The binder covers a surface of β-strands and adjoining loops on the glucose-specific EIIA component of the PTS system from Buchnera aphidicola. This surface is rich in lysines, interspersed with polar and aliphatic side chains. All structures and binding effects described here are computed predictions rather than laboratory measurements.

Target sequence: MNIKKQCILSPITGIVQNIYNIKNTVISQKKIIIHSNKKIIVSPCNGKIKNYSSKKIEFLIQSEYGAKILIKNKLFKKKHQKYTVVSMNKEFVSTCTGKILFVIHNANSNNEPIHILTTIKITCKKEISDPKKKLYKTQAGLTILAYI

Starting minibinder, 92 residues: MKMSFKEFFKNLKKYIKELKKLKKKPLSKISIKELQKLMKAVLDLEEFFEENTDKIEKKIGEKGYNKIDRKFDKMLDDFAKLEQQVQKAKKQ

In silico complex, binder last:
Amino acid sequence: MNIKKQCILSPITGIVQNIYNIKNTVISQKKIIIHSNKKIIVSPCNGKIKNYSSKKIEFLIQSEYGAKILIKNKLFKKKHQKYTVVSMNKEFVSTCTGKILFVIHNANSNNEPIHILTTIKITCKKEISDPKKKLYKTQAGLTILAYI
Amino acid sequence: MKMSFKEFFKNLKKYIKELKKLKKKPLSKISIKELQKLMKAVLDLEEFFEENTDKIEKKIGEKGYNKIDRKFDKMLDDFAKLEQQVQKAKKQ
Repeated sequence: MNIKKQCILSPITGIVQNIYNIKNTVISQKKIIIHSNKKIIVSPCNGKIKNYSSKKIEFLIQSEYGAKILIKNKLFKKKHQKYTVVSMNKEFVSTCTGKILFVIHNANSNNEPIHILTTIKITCKKEISDPKKKLYKTQAGLTILAYI
Repeated sequence: MKMSFKEFFKNLKKYIKELKKLKKKPLSKISIKELQKLMKAVLDLEEFFEENTDKIEKKIGEKGYNKIDRKFDKMLDDFAKLEQQVQKAKKQ
């Protein structure tokens, strides 16, 4: 009989640059940094949005199994590049795995990509289990980052 | 648990000082319970910070916001390392 755990999925398609773990008797925390040139950021889990910032391109989600997932995005663009952020969400609404949280539109016609550094910080009183395979590349809404 | 922004900044300064004091103590004199209590308090502050990011940035600017964000990361790392050192020292 399999014990179901909540999967925390990648919010963005990209390449994993760093993984940091902190564990002590009070909490477990996992921080994953992903470099991407993609435009779509999705919800990593089922839960409720506790904080939302279009300015920072940032969400805090309280998951169904007691984890908090902070998703932060930093854009790296050339001075002439312009972008808009489209969000379909706000504070205190429910979200589900794979739901689109942000779309970043490059306003320039030259199609030069804007690079994104996405930080996913998972905080939980329970142990955070690693996926079986080492993380190297991610697909938004598909790649498992952690089990809770 | 609600907290004012004034209380947030006051408590952050207080807990930074308390962690510095703990780090100066001999490992044999550090209570695991005291360390865990302080860590729980810092986690409550981090939760408030993460729930109020735009409002906090408006009050202290982008540079101030980033300093506090990094400070939380540093403090949590310090707690984990110190707890490990204390546990190792008490088992020897």

At one end of the starting interface, binder Met39, Lys40 and Leu43 cover the patch around target Val26 and Ile27. Elsewhere, acidic residues on the binder's second, third and fourth helices pair with target lysines. Each design makes one or more replacements in the incumbent, the best binder so far, and is compared with it.

L76N is a predicted winner for binding the target and becomes the incumbent. On the fourth helix, Leu76 only grazes target Ile22 and Gln29, whereas asparagine rests against Ile22 and hydrogen-bonds to Gln29. A small amide seems to suit this partly polar site, although binder Gln36 also loses its hydrogen bond to target Thr25.

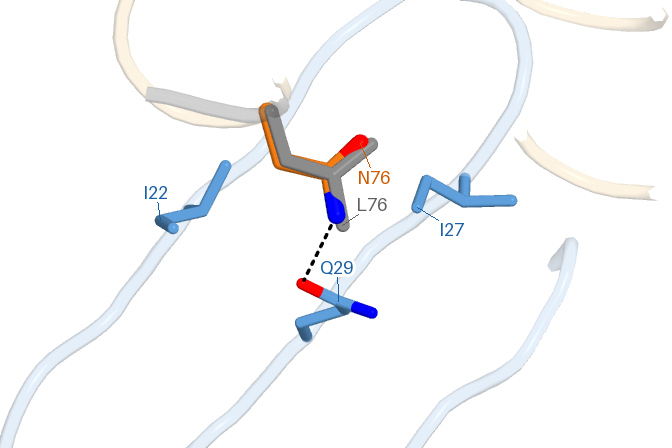
L76N beside target Ile22, Ile27 and Gln29, with the old side chain gray, the new one orange and target residues blue. In every panel, a dashed line is a polar contact in that particular model; the text goes by what most predictions agree on, which may be fewer bonds.

With Y65L installed, the binder is predicted to be far inferior. Tyr65, on the fourth helix, lies against target Lys56, but leucine finds no lasting partner, and binder Asp54 loses its hydrogen bond to target Ser53. Leucine probably lacks the reach of the aromatic ring.

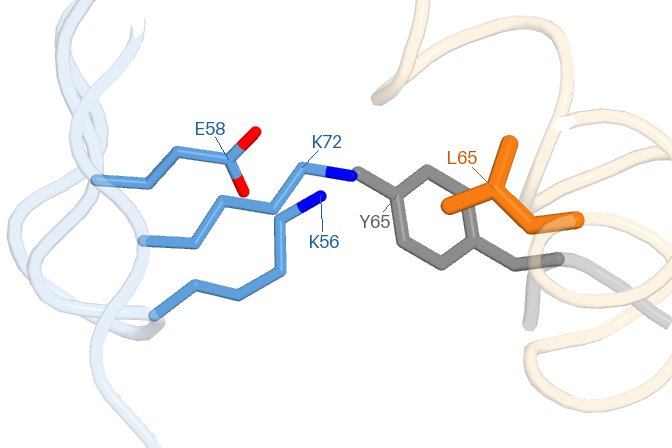
Y65L with target Lys56, Glu58 and Lys72.

All told, the E50Y variant binds more strongly in the prediction and is carried forward. This second-helix position retains its backbone hydrogen bond to target Asn51 and its contact with Leu70, while its salt bridge to target Lys121 becomes a hydrogen bond. Tyrosine plausibly offers the leucine a better nonpolar surface while still giving the lysine a polar partner.

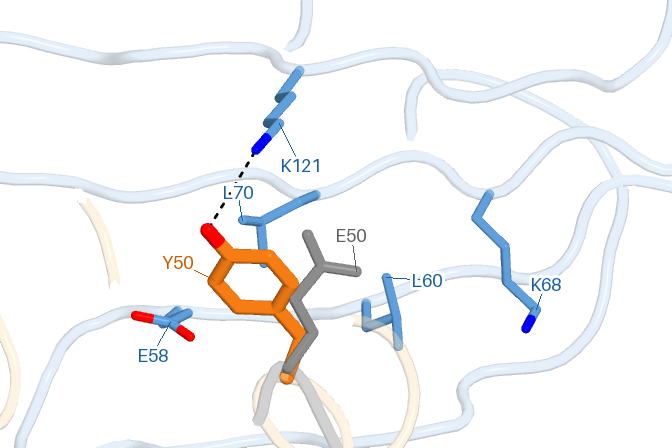
E50Y among target Glu58, Leu60, Lys68, Leu70 and Lys121.

The D73L+F79W variant is computed to be a far weaker binder than the incumbent, with no reliable placement on the target. Before these fourth-helix replacements, Asp73 bridges target Lys31 and Lys121, and Phe79 just brushes target Asn24. Losing the acid is a plausible cause, but the bulkier tryptophan may also contribute.

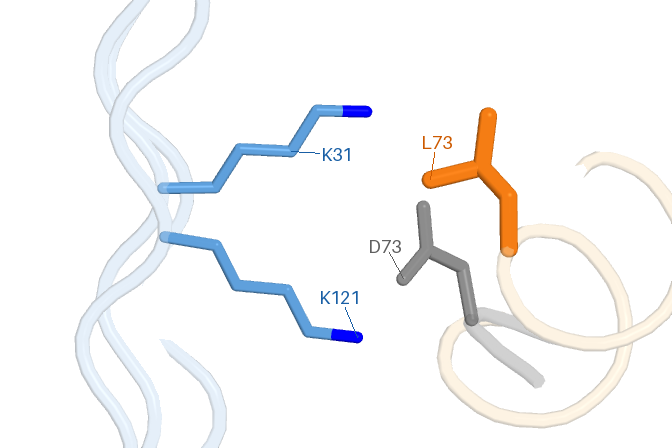
D73L with target Lys31 and Lys121.

E57V counts as neutral for predicted binding, and the incumbent stays. On the third helix, valine gives up the glutamate's salt bridge to target Lys56 but still touches that lysine. Binder Thr53 and Glu62 also settle against it, which may offset the lost charge pair.

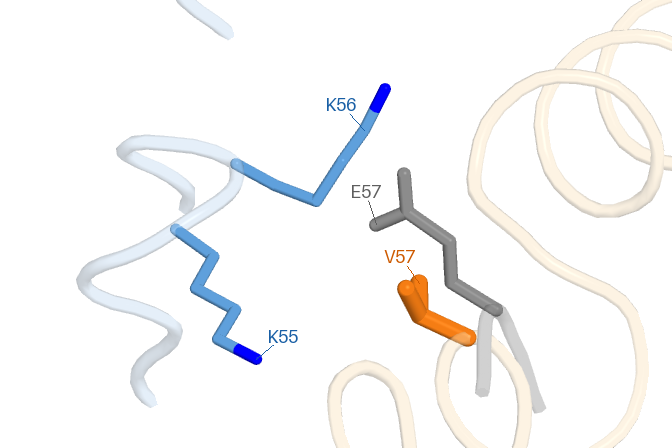
E57V beside target Lys55 and Lys56.

With K40Y+E83Q in place, the binder is expected to prove much weaker. Tyr40 meets target Val26 as the lysine did. On the fourth helix, Gln83 preserves the glutamate's hydrogen bonds to target Thr25 and adds contact with Asn24. These contacts do not explain the loss, and neither replacement can be singled out.

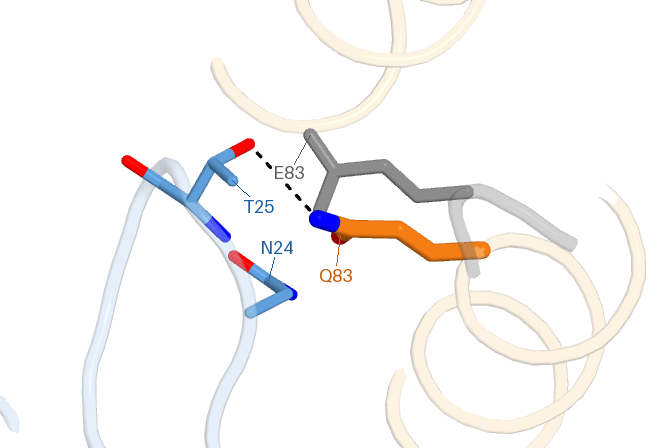
E83Q with target Asn24 and Thr25.

Overall, the Y65Q+E83Y variant binds far more weakly in the model and has no dependable bound arrangement. In the incumbent, Tyr65 touches target Lys56 and hydrogen-bonds to Glu58, while binder Glu83 holds target Thr25 through hydrogen bonds, including to its backbone. Altering both may loosen widely separated parts of the interface at once.

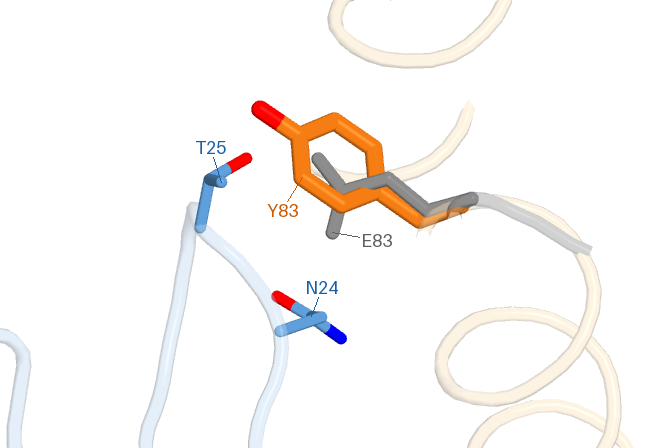
E83Y, laid onto the earlier design's pose, near target Asn24 and Thr25.

The N76M variant is a weaker predicted binder than the incumbent. Methionine loses the hydrogen bond to target Gln29 and only skims that residue and Ile22, much as the original leucine did. This supports the inference that a polar partner matters more here than hydrophobic surface.

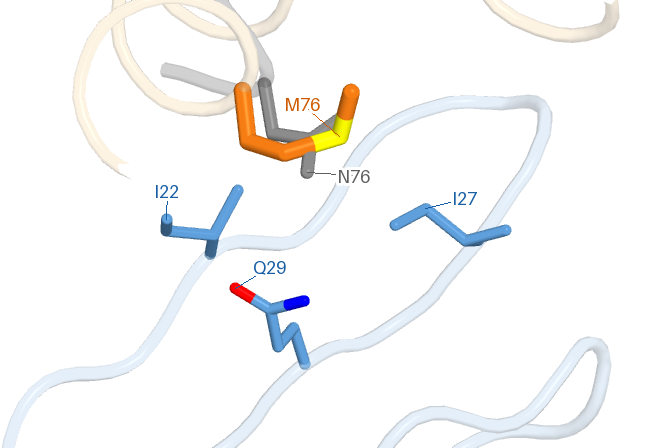
N76M with target Ile22, Ile27 and Gln29.

Y50W is a loser for predicted binding, by a wide margin. Tryptophan keeps the backbone bond to target Asn51 and spreads across target Leu60, Lys68, Leu70, Lys121 and Thr123. However, the hydrogen bond to Lys121 disappears, and binder Tyr65 parts from target Lys56. Broader coverage apparently cannot substitute for an oxygen that engages Lys121, which both glutamate and tyrosine supply.

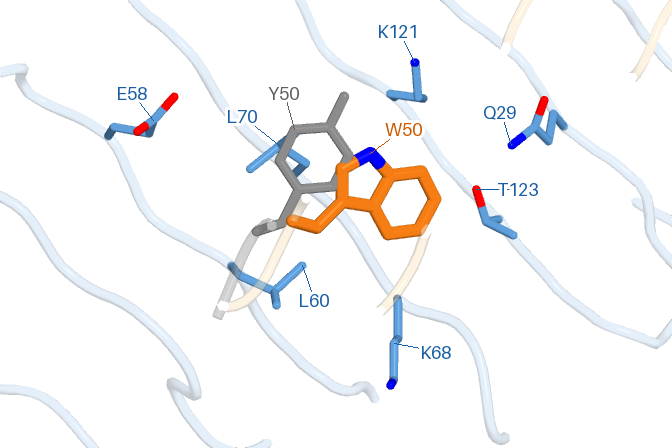
Y50W among target Leu60, Lys68, Leu70, Lys121, Thr123 and their neighbours.

With Y65D installed, the modelled binder is greatly inferior. Aspartate forms a salt bridge with target Lys56, but sacrifices the ring's packing against that lysine and the hydrogen bond to target Glu58. Together with the leucine result, this suggests that neither charge nor hydrophobicity alone reproduces what tyrosine provides.

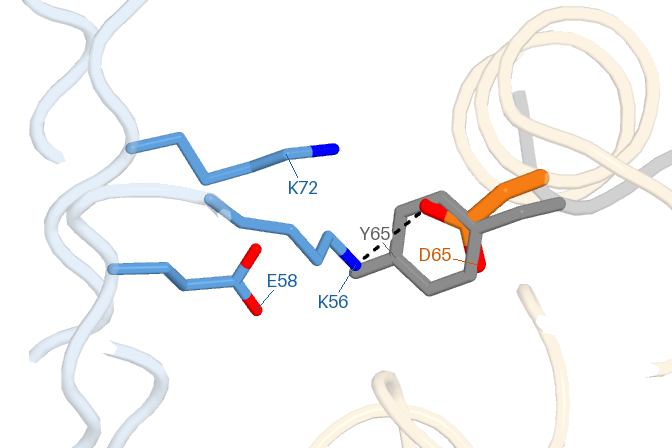
Y65D beside target Lys56, Glu58 and Lys72.

Taken together, E46L+E57Q makes predicted binding much weaker. On the second helix, Glu46 hydrogen-bonds to target Gln29 and pairs with Lys121, whereas leucine makes only glancing contacts. Binder Gln57 leaves target Lys56 for a hydrogen bond to Glu58, and the binder's Thr53 and Asp54 lose their bonds to target Asn51 and Ser53. The disturbance is widespread and cannot be assigned to either replacement.

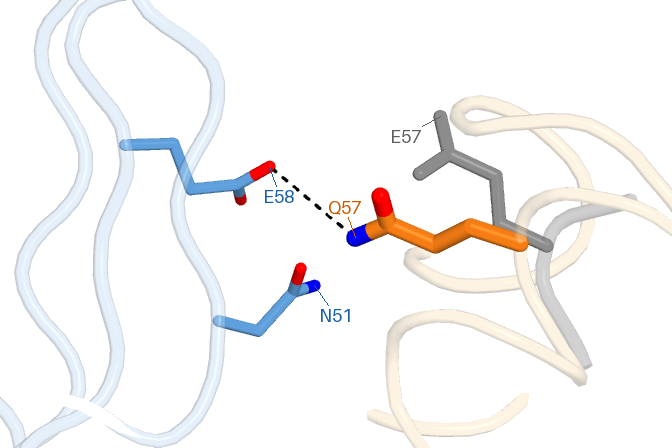
E57Q near target Asn51 and Glu58, with the old binder laid onto the new pose.

The K40A variant is essentially no different from the incumbent in computed binding and is not retained. Alanine scarcely reaches target Val26, against which the lysine rests, while binder Gln36 and Thr53 gain contacts with target Thr25 and Lys56, respectively. The long side chain at this second-helix position appears dispensable.

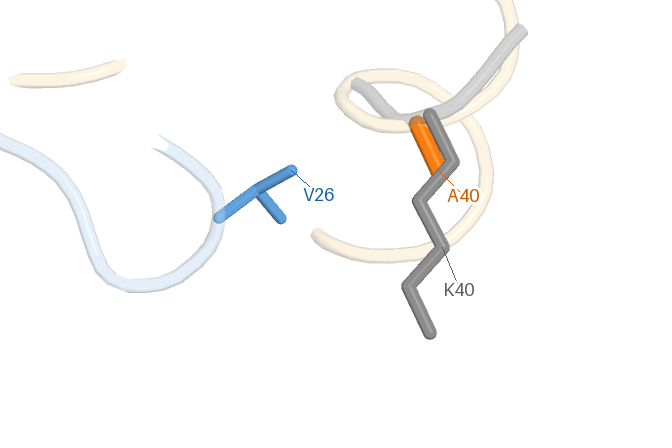
K40A beside target Val26.

N76Y rates as a heavy loser for modelled binding. Tyrosine leans against target Gln29 without reproducing the asparagine's hydrogen bond. Leucine, methionine and tyrosine all lack that bond and all fare worse, so a compact, well-placed polar group is the likely advantage.

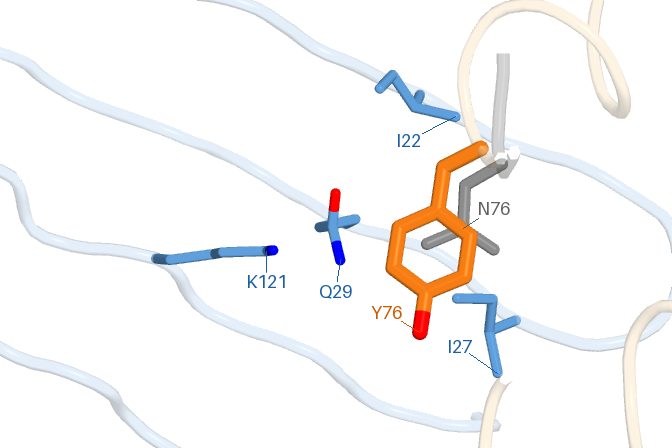
N76Y with target Ile22, Ile27, Gln29 and Lys121.

Carrying E46H+E51D, the binder is predicted to be far inferior. His46 loses the glutamate's links to target Gln29 and Lys121 and hardly meets the surface. On the same helix, Asp51 maintains the salt bridge to target Lys68 and adds one to Lys50, but binder Tyr50 loses contact with target Leu70. Removing Glu46 again accompanies a large loss, though again alongside another replacement.

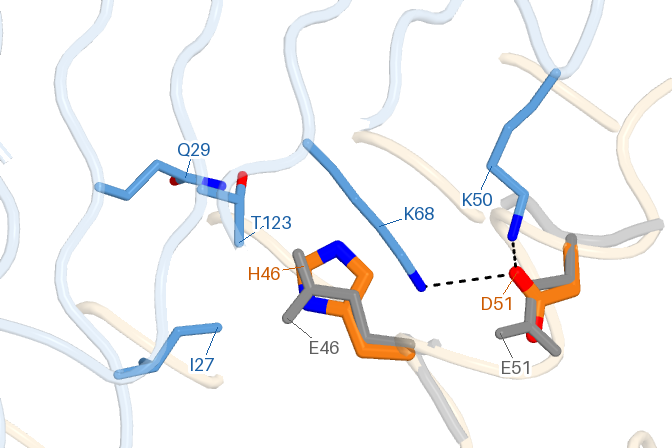
E46H+E51D near target Ile27, Gln29, Lys50, Lys68 and Thr123, with the old binder laid onto the new pose.

All told, the L43I+E57Y variant is expected to bind far more weakly. Ile43, on the second helix, still meets target Ile27 and also reaches Val26. Tyr57 stays against target Lys56 without the salt bridge. Since valine loses that bridge harmlessly, tyrosine's bulk or isoleucine's branching is a likelier cause, but the contacts do not settle the matter.

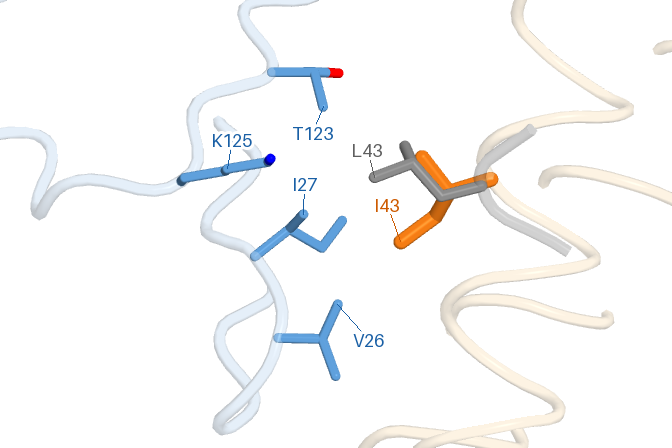
L43I with target Val26, Ile27, Thr123 and Lys125.

The E57Q+D73Q variant is a much weaker binder than the incumbent in the prediction. Gln57 exchanges the salt bridge to target Lys56 for a hydrogen bond. Gln73 forfeits the bridges to target Lys31 and Lys121, leaving only faint contact with Ile22 and Lys31. Suspicion falls on the charge lost at binder position 73, although that replacement is not tested alone.

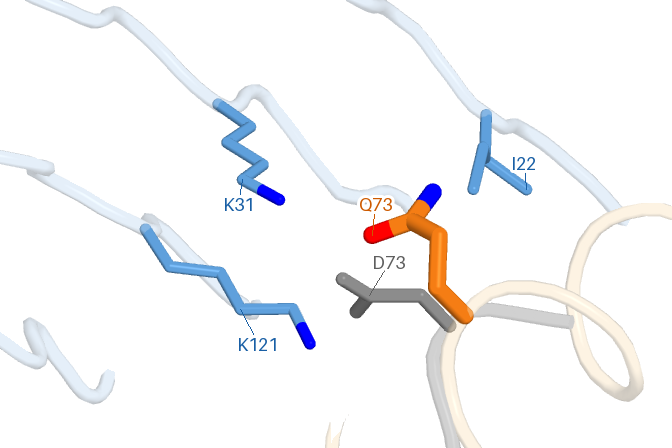
D73Q beside target Ile22, Lys31 and Lys121.

E57V+N66D emerges as a winner for predicted binding and becomes the incumbent. Val57 remains against target Lys56, and Asp66, replacing a fourth-helix asparagine with no consistent target contact, takes over the salt bridge to that lysine. Because E57V alone is neutral on the same incumbent, the gain traces to N66D, at least when Val57 is present. The lysine seems well served by nonpolar contact along its chain and an acid at its tip.

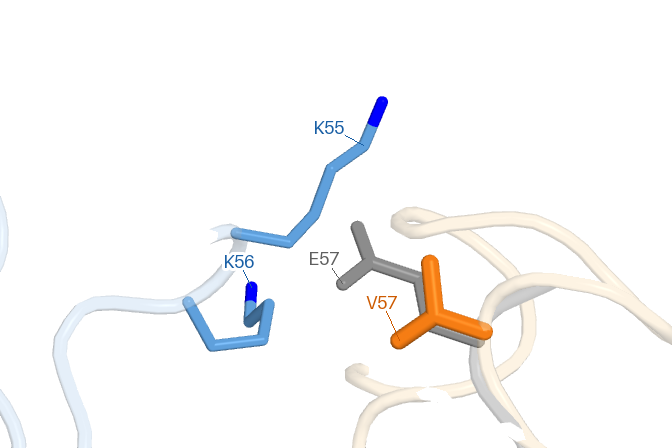
E57V with target Lys55 and Lys56.

With D69L installed, the binder is computed to be far inferior, and its position on the target becomes uncertain. Asp69, on the fourth helix, forms a salt bridge with target Lys72. Leucine cannot balance that charge, which suggests that the pair helps hold the helix in place.

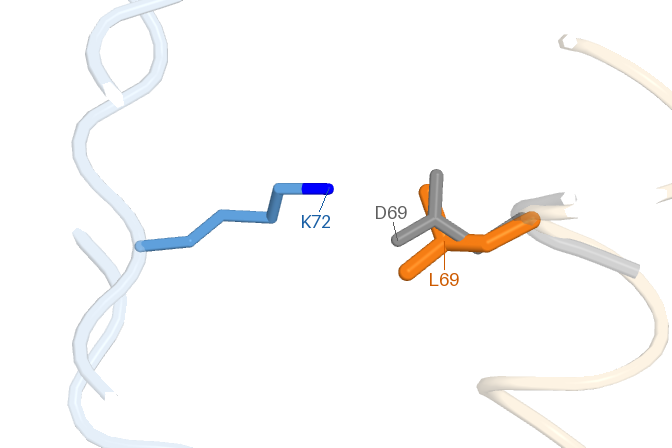
D69L, laid onto the earlier design's pose, near target Lys72.

The best design overall is E50Y+E57V+N66D+L76N, which is predicted to bind far better than the starting binder and has a confidently modelled interface.

Final sequence: MKMSFKEFFKNLKKYIKELKKLKKKPLSKISIKELQKLMKAVLDLEEFFYENTDKIVKKIGEKGYDKIDRKFDKMNDDFAKLEQQVQKAKKQ

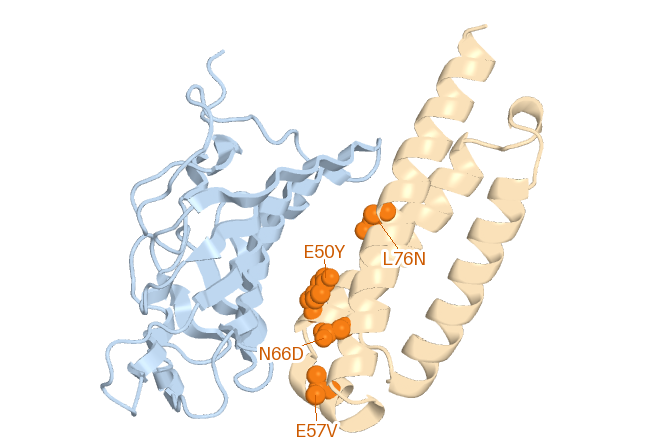
The final complex, with the target pale blue, the binder pale orange and side chains that differ from the start as orange spheres.

The predictions favor a binder that meets this target's lysines with well-placed acids: binder Asp66 for target Lys56, Asp69 for Lys72, Asp73 for Lys31 and Lys121, and Glu46 for Lys121. Support is most direct for Asp66 and Asp69, since the others change only in paired replacements. Tyrosine is preferred at binder positions 50 and 65, where it combines packing with a hydrogen bond. Asparagine is the best residue tried at binder position 76, although its bond to target Gln29 is not among the final model's contacts.

At the far end, binder Met39 and Leu43 cover target Val26 and Ile27, and binder Glu83 bonds to target Thr25, though their individual contributions remain unresolved. Binder position 40 tolerates alanine, and position 57 tolerates valine. The predictions argue against neutralizing the acids at binder positions 46, 69 and 73, shortening Tyr65, enlarging Tyr50 to tryptophan, or placing a bulky side chain at position 76.